# Substitutions in a minibinder against the DNA polymerase III chi subunit

The target is the chi subunit of DNA polymerase III from Oleispira.

Target sequence: MTDIDFYILSAQEPQQRLDFACRLVEKAYRSRCKVYVHFDSEIQAKTFDELLWSYRDNSFIPHGLVASDALEDNCPVHIGFGDQQPPHFDVLLNLATEIPSTFARHKRLLEIVIQQDAVLTSTRLHYKFYKERGYPINNIDMRISD

Starting binder: MTIKEIYNAIKNYAGDDEILKDLLYSFLFAGFDPELKGNEIILKSKHEEKKVEKYINFLKEKYGIEAKIIQ

Computed backbone of the complex, before any changes:
Amino acid sequence: MTDIDFYILSAQEPQQRLDFACRLVEKAYRSRCKVYVHFDSEIQAKTFDELLWSYRDNSFIPHGLVASDALEDNCPVHIGFGDQQPPHFDVLLNLATEIPSTFARHKRLLEIVIQQDAVLTSTRLHYKFYKERGYPINNIDMRISD
Amino acid sequence: MTIKEIYNAIKNYAGDDEILKDLLYSFLFAGFDPELKGNEIILKSKHEEKKVEKYINFLKEKYGIEAKIIQ
């Protein structure tokens, strides 16, 4: 059954959410996990792809967009959107307003909450969705130590 | 060469240097087919991409490796 982690940040800006997402991707990659990062739109996915290239000096995280000609099942990090099929099911990092239909195939699902109304609204709906279906939820409150 | 064969070649080339390995895998999975020749790397790309310049500069500064992009 998918293990679900909610990271609750004190941050208020969407860029801070993306910066934290890069840190989660790196942590999962360093733990030998494959990561699928999910967005609502192609523009958002492309923006995150660019961010991972420059996210941190001396941090090189191999990654690519889903449906790139160069991608294989050996690529450790994939970024996708909409109805695209994830190429692997270790870790899903959901940054979309919608929950991808394949979410339950993943071993772990990560949600990131920031103190911005749109994200609070969507992530509260996600939390309710998972809780009503009996998924184990771990709340990781970063507001004290972040 | 298949992507799996290049993947394994990178692993052997970088050895225990995790930073070098991650950097070279980043090229591979971004669509550059790296050709590894000692202190020179040829990157075959379908698209020109300015974001890789940081990585090329890091290779030169840290490892003395010259990387060239060709189409």

All structures and binding effects described here are computed, not measured.

Design 1. The binder receives S26V in helix 2, K51I in a loop, and K54R and F58Y in helix 3. S26 and K51 pack against target W53, K51 also pairs with target E50, K54 hydrogen-bonds to the W53 backbone, and F58 rests on target F60. Predicted binding is diminished, and the starting binder remains the incumbent, the best design so far. The mutant has no reliable docked position, and the loss cannot be assigned to any one substitution.

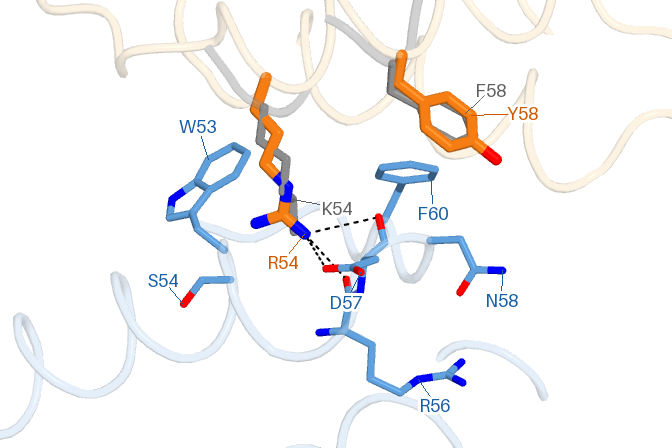
K54R and F58Y near target W53, D57, N58 and F60, with old side chains gray, new ones orange and target residues blue. Each close-up shows one of several predicted models, with close polar atoms joined by dashes; only those that persist from model to model count as bonds in the text.

Design 2. V52A shortens a binder loop residue that lies against target W53. In comparison to the incumbent, this binder shows a loss of predicted affinity and is set aside. Its placement on the target is uncertain. Alanine may be too small to support the loop beside the tryptophan.

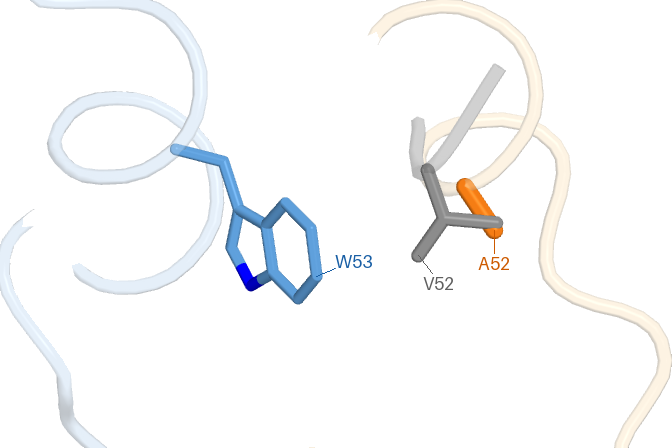
V52A beside target W53.

Design 3. L23D replaces a leucine in binder helix 2 that packs against target F60. The resulting binder is predicted to be far looser than the incumbent and is dropped. No dependable complex emerges, probably because a carboxylate pressed against a phenyl ring gives up its water without gaining a polar partner.

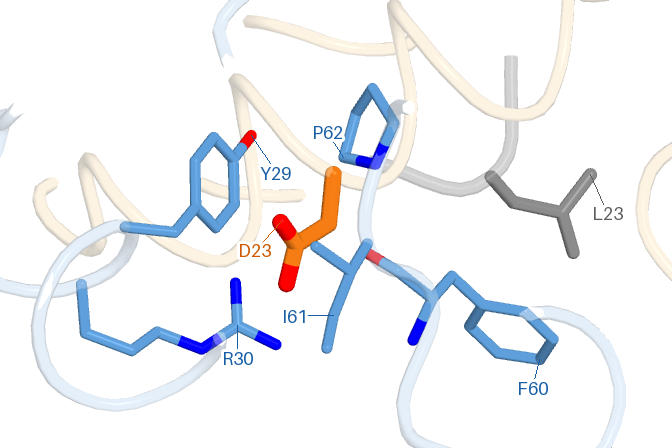
L23D overlaid on the earlier pose, near target Y29, R30 and F60.

Design 4. S26T adds a methyl group to the helix 2 serine that touches target W53. In this model, it appears to leave the binder better at binding the target, and the design becomes the incumbent. T26 stays on W53, while binder F27 and K50 now reach that ring and V52 drifts away. K50 also gains a salt bridge to target D49. Threonine plausibly fills the space better while remaining compact and keeping a hydroxyl.

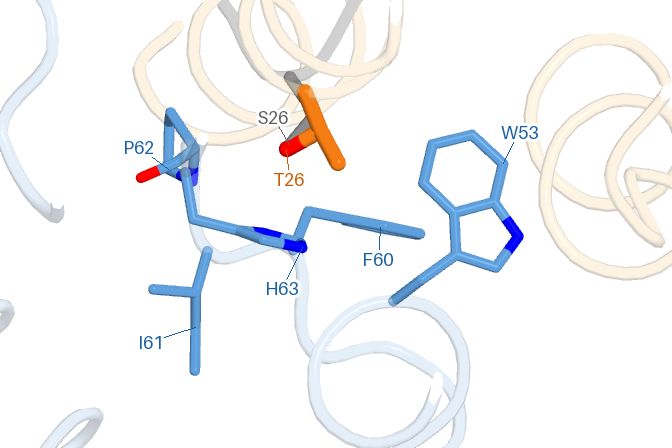
S26T with target W53, F60, I61, P62 and H63.

Design 5. This mutant combines Y7L in helix 1 with L23D, Y55W and F58Y. Binder Y7 touches target N74, L23 touches F60, and F58 touches N58 and F60. Binder Y55 packs on target W53 and F60 and hydrogen-bonds to the W53 backbone. Computed binding is greatly diminished, with no credible pose, and the incumbent stands. L23D, damaging alone in design 3, could be sufficient, so little is learned about the other substitutions.

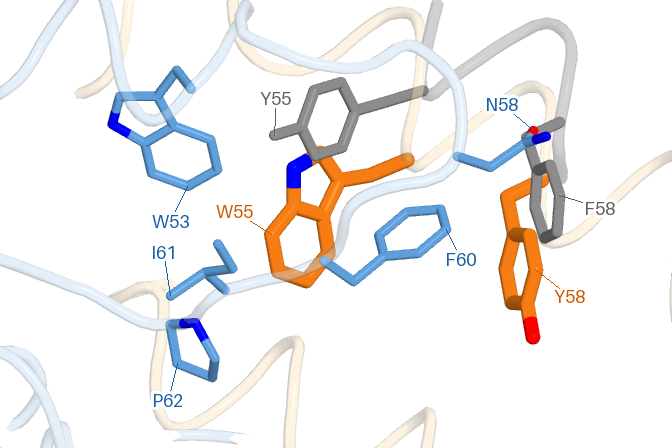
Y55W and F58Y near target W53, N58 and F60.

Design 6. D33T alters a residue in the binder's first strand that has no persistent contact with the target. Relative to the incumbent, the binder shows a large loss of predicted affinity and is discarded. It cannot be placed with confidence. Contacts do not explain this result, although the aspartate may help shape the binder's own fold.

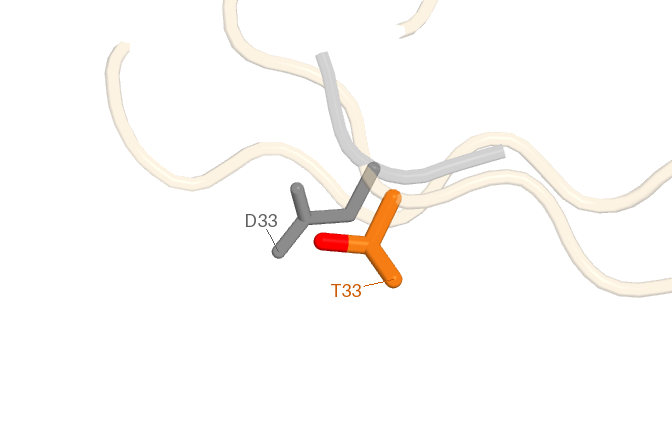
D33T, with no target residue close enough to draw.

Design 7. The substitutions are I3F in helix 1, P34L in the first strand, E48P in a loop and I56S in helix 3. Binder I3 only grazes target E72, and the others have no lasting target contact. The resulting binder is predicted to be far tighter than the incumbent and replaces it, with all four substitutions carried forward. F3 packs against target L71 and E72, while the other new residues stay clear of the target. Binder T26 also reaches target I61, and binder K54 gains hydrogen bonds to the backbone of target W53 and Y55. The larger ring may extend the interface, and the remote changes may adjust the fold, but their contributions cannot be separated.

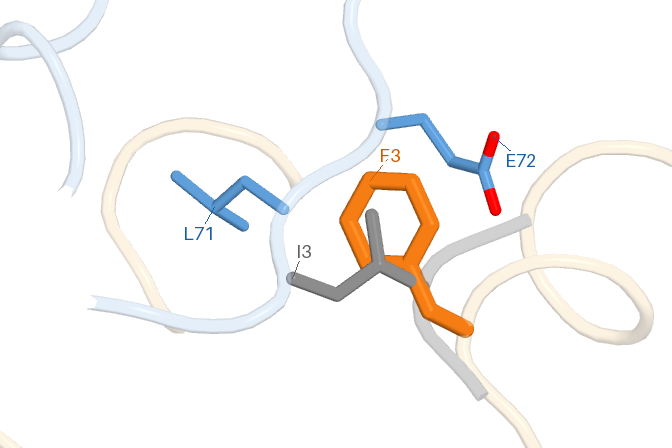
I3F beside target L71 and E72.

Design 8. K50F replaces a binder loop lysine that lies against target W53 and forms salt bridges with target D49 and E50. In this model, it appears to leave the binder much worse at binding, and it is not retained. F50 still touches W53, but the salt bridges disappear and binder T26 loses target I61. Lysine likely suits this spot because its hydrocarbon stem covers the ring while its charged tip meets the acids.

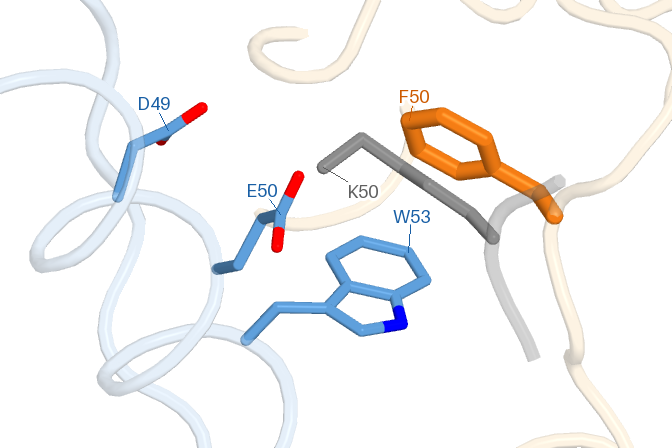
K50F with target D49, E50 and W53.

Design 9. The next mutant carries K54H. Binder K54 packs against target D57 and F60 and hydrogen-bonds to the backbone of target W53, Y55, R56 and S59. Predicted binding is sharply diminished, so lysine stays. H54 keeps D57 and bonds to the side chain and backbone of target N58, but the earlier hydrogen bonds and the F60 contact are gone. Binder F3 also leaves target E72. A short, rigid imidazole probably cannot replace a flexible amine that donates to several backbone carbonyls.

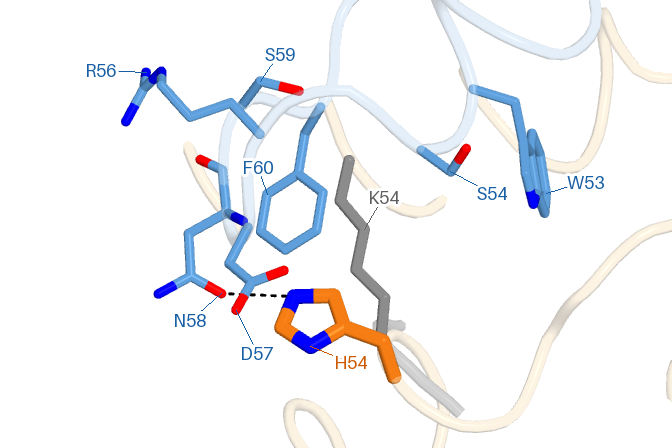
K54H beside target W53, S54 and the loop from R56 to F60.

Design 10. D22E lengthens a helix 2 aspartate that hydrogen-bonds to target Y29, packs against Y29 and F60, and pairs with target R30. Compared with the incumbent, the binder shows a large loss of computed affinity and is not kept. E22 preserves these contacts and adds target P62. However, binder T26 loses target I61, and binder K54 loses its bond to the target Y55 backbone. The extra methylene may nudge the binder out of position, though the contact changes seem modest for so large an effect.

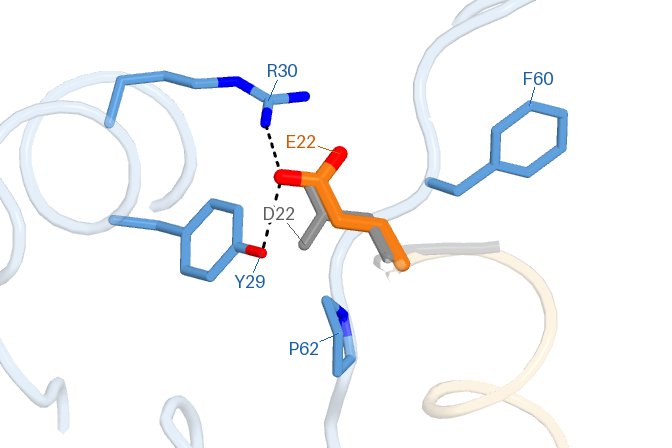
D22E with target Y29, R30, F60 and P62.

Design 11. V52L enlarges the binder loop valine, which now only brushes target W53. The resulting binder is predicted to be about as tight as the incumbent, which keeps its place. L52 does pack against W53, without evident benefit. Together with design 2, made on an earlier background, this suggests that the position needs some bulk but gains little beyond valine.

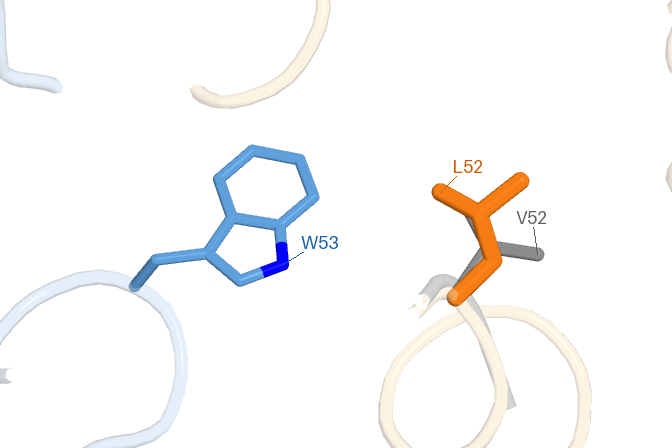
V52L beside target W53.

Design 12. F27L exchanges a helix 2 phenylalanine that rests on target W53 for a smaller, aliphatic residue. In this model, it appears to leave the binder better at binding, and this design becomes the incumbent. L27 maintains the W53 contact, while binder F3 loses target E72. The contacts offer no clear explanation, but leucine may fit around the indole more easily than a rigid ring.

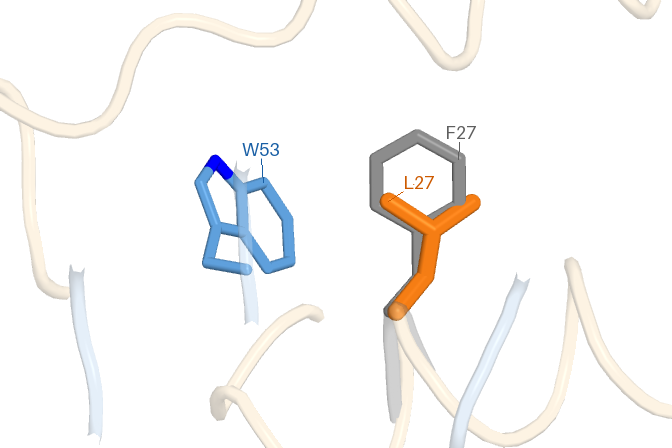
F27L beside target W53.

Design 13. This mutant has T26Q, at a binder position that packs against target W53, I61 and P62. Modelled binding is greatly diminished, and threonine stays. Q26 keeps W53 and P62, loses I61, and hydrogen-bonds to the side chain and backbone of target H63. Binder D22 also reaches P62. The new bonds apparently do not repay the cost of fitting a long, polar side chain into a snug site.

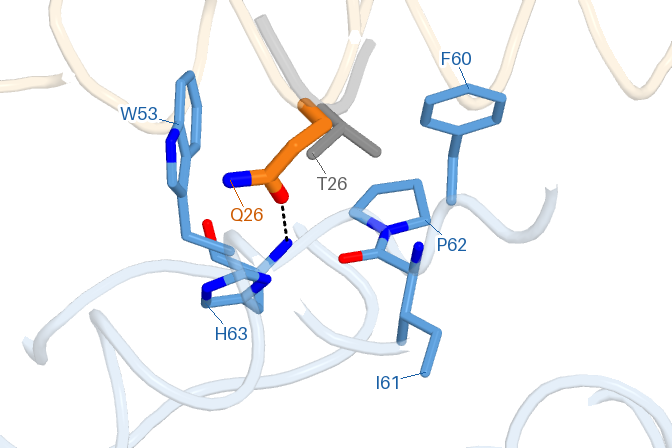
T26Q with target W53, F60, I61, P62 and H63.

Design 14. Y7N, D22N, L27E and F29I are made together. Binder Y7 touches target N74, D22 engages target Y29 and F60, L27 touches W53, and F29 lies against P62, D73, N74 and C75. In comparison to the incumbent, the binder shows a large loss of predicted affinity and is dropped. No trustworthy pose is obtained. A charge beside W53 and the removal of aromatic surface are plausible causes, but neither is tested alone.

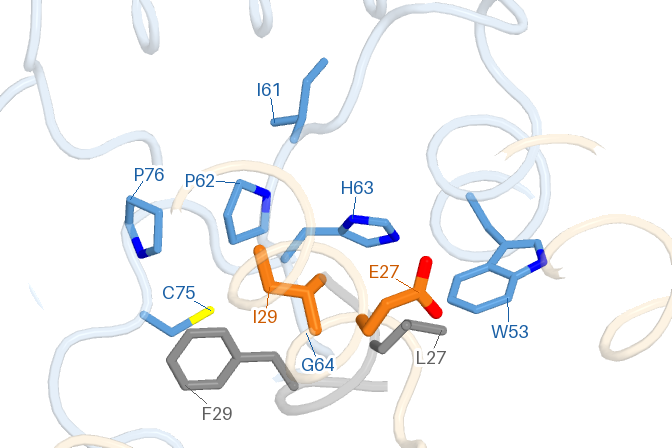
F29I and L27E overlaid on the earlier pose, near target W53, P62 and C75.

Design 15. L23I swaps the binder leucine on target F60 for its isomer. The resulting binder is expected to be about as tight as the incumbent and is not adopted. I23 still packs against F60, although binder I19 no longer does. Set against L23D, this suggests that nonpolar character matters more here than exact branching.

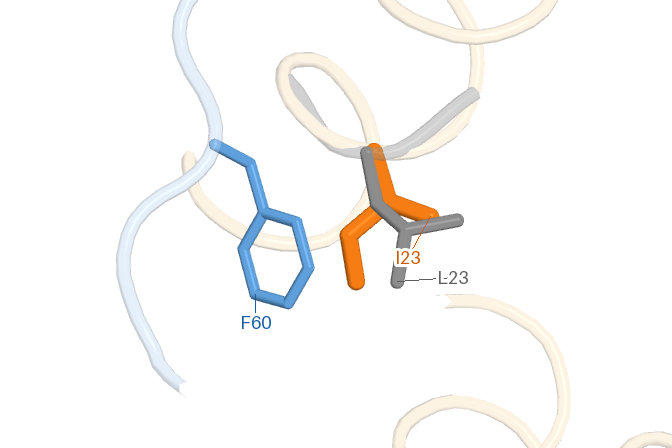
L23I beside target F60.

Design 16. A30W puts a bulky ring in place of a helix 2 alanine that sits against target W53. In this model, it appears to leave the binder far worse at binding, and alanine is retained. W30 hydrogen-bonds to the target H63 backbone instead of touching W53. Binder F3 and F29 gain contacts with target E72, and T26 bonds to the target F60 backbone. Meanwhile binder Y7, Y25 and T26 lose target N74, P62 and W53, respectively. The indole probably finds no room and forces the binder to shift.

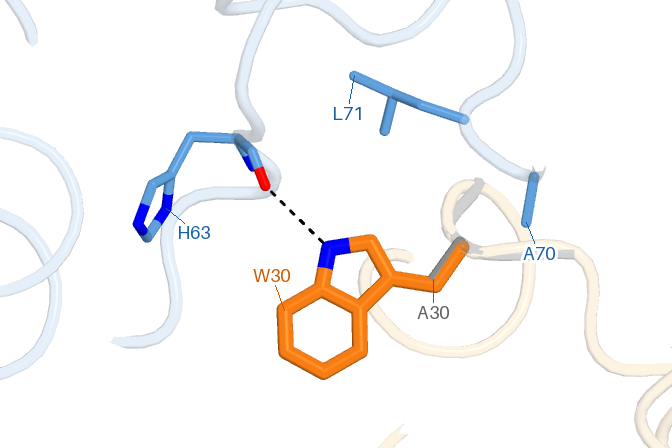
A30W with the old binder overlaid on the new pose, near target H63, A70 and L71.

Design 17. This mutant combines Y7R, L23F, K51V and Y55D. Binder Y7 touches target N74, L23 touches F60, and K51 makes a backbone hydrogen bond with W53. Binder Y55 packs against W53 and F60 and bonds to the W53 backbone. Predicted binding is greatly diminished, the pose is unresolved, and the incumbent stands. Trading the ring of binder Y55 for a charge between aromatic residues is a likely cost, but the other substitutions may contribute.

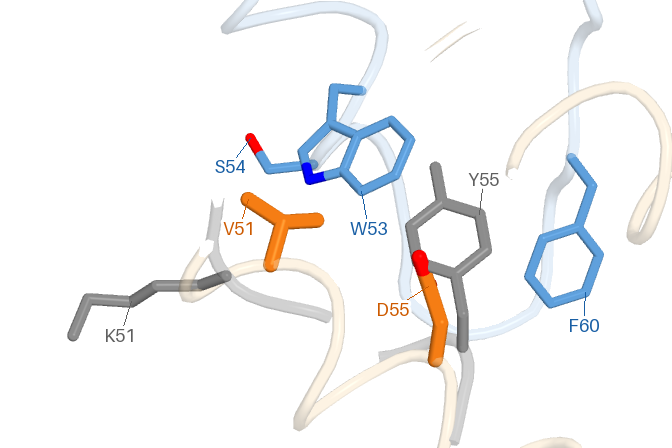
Y55D and K51V overlaid on the earlier pose, near target W53, S54 and F60.

The best binder overall is design 12, which carries I3F, S26T, F27L, P34L, E48P and I56S. Its modelled interface is confident, and it is predicted to bind far better than the starting binder.

Final binder: MTFKEIYNAIKNYAGDDEILKDLLYTLLFAGFDLELKGNEIILKSKHPEKKVEKYSNFLKEKYGIEAKIIQ

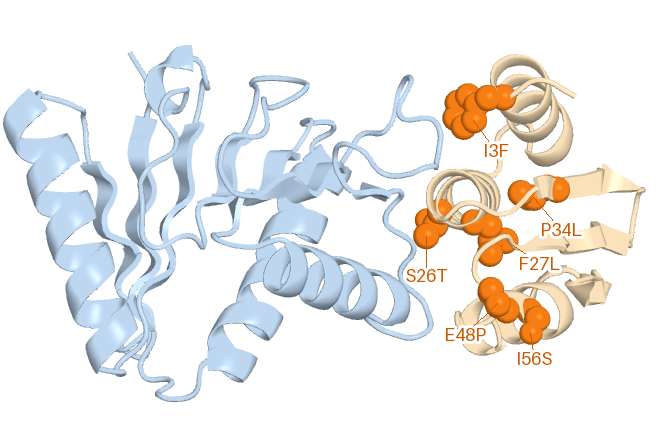
The final complex, with the target pale blue, the binder pale orange and side chains that differ from the start as orange spheres.

The predictions favor a closely fitted, mostly nonpolar surface over target W53, F60 and P62. Around W53, they prefer threonine at binder position 26, leucine at 27 and a small residue such as alanine at 30, with binder F32 and Y55 alongside. Against F60, position 23 accepts leucine or isoleucine, flanked by binder I19 and F58. Binder Y25 and F29 cover P62, and F3, Y7 and F29 extend the interface along the target loop from L71 to C75, although none of these aromatic residues is tested alone.

At the polar edges, the predictions favor lysine at binder position 50 for target D49, lysine at 54 for the target backbone between W53 and S59, and aspartate at 22 for target Y29. Away from the target, they support keeping binder D33 and the group of L34, P48 and S56 that arrived with F3. They disfavor a negative charge at 23, a longer acid at 22, shrinking V52 to alanine, and large side chains at 26 or 30, even when these make new hydrogen bonds.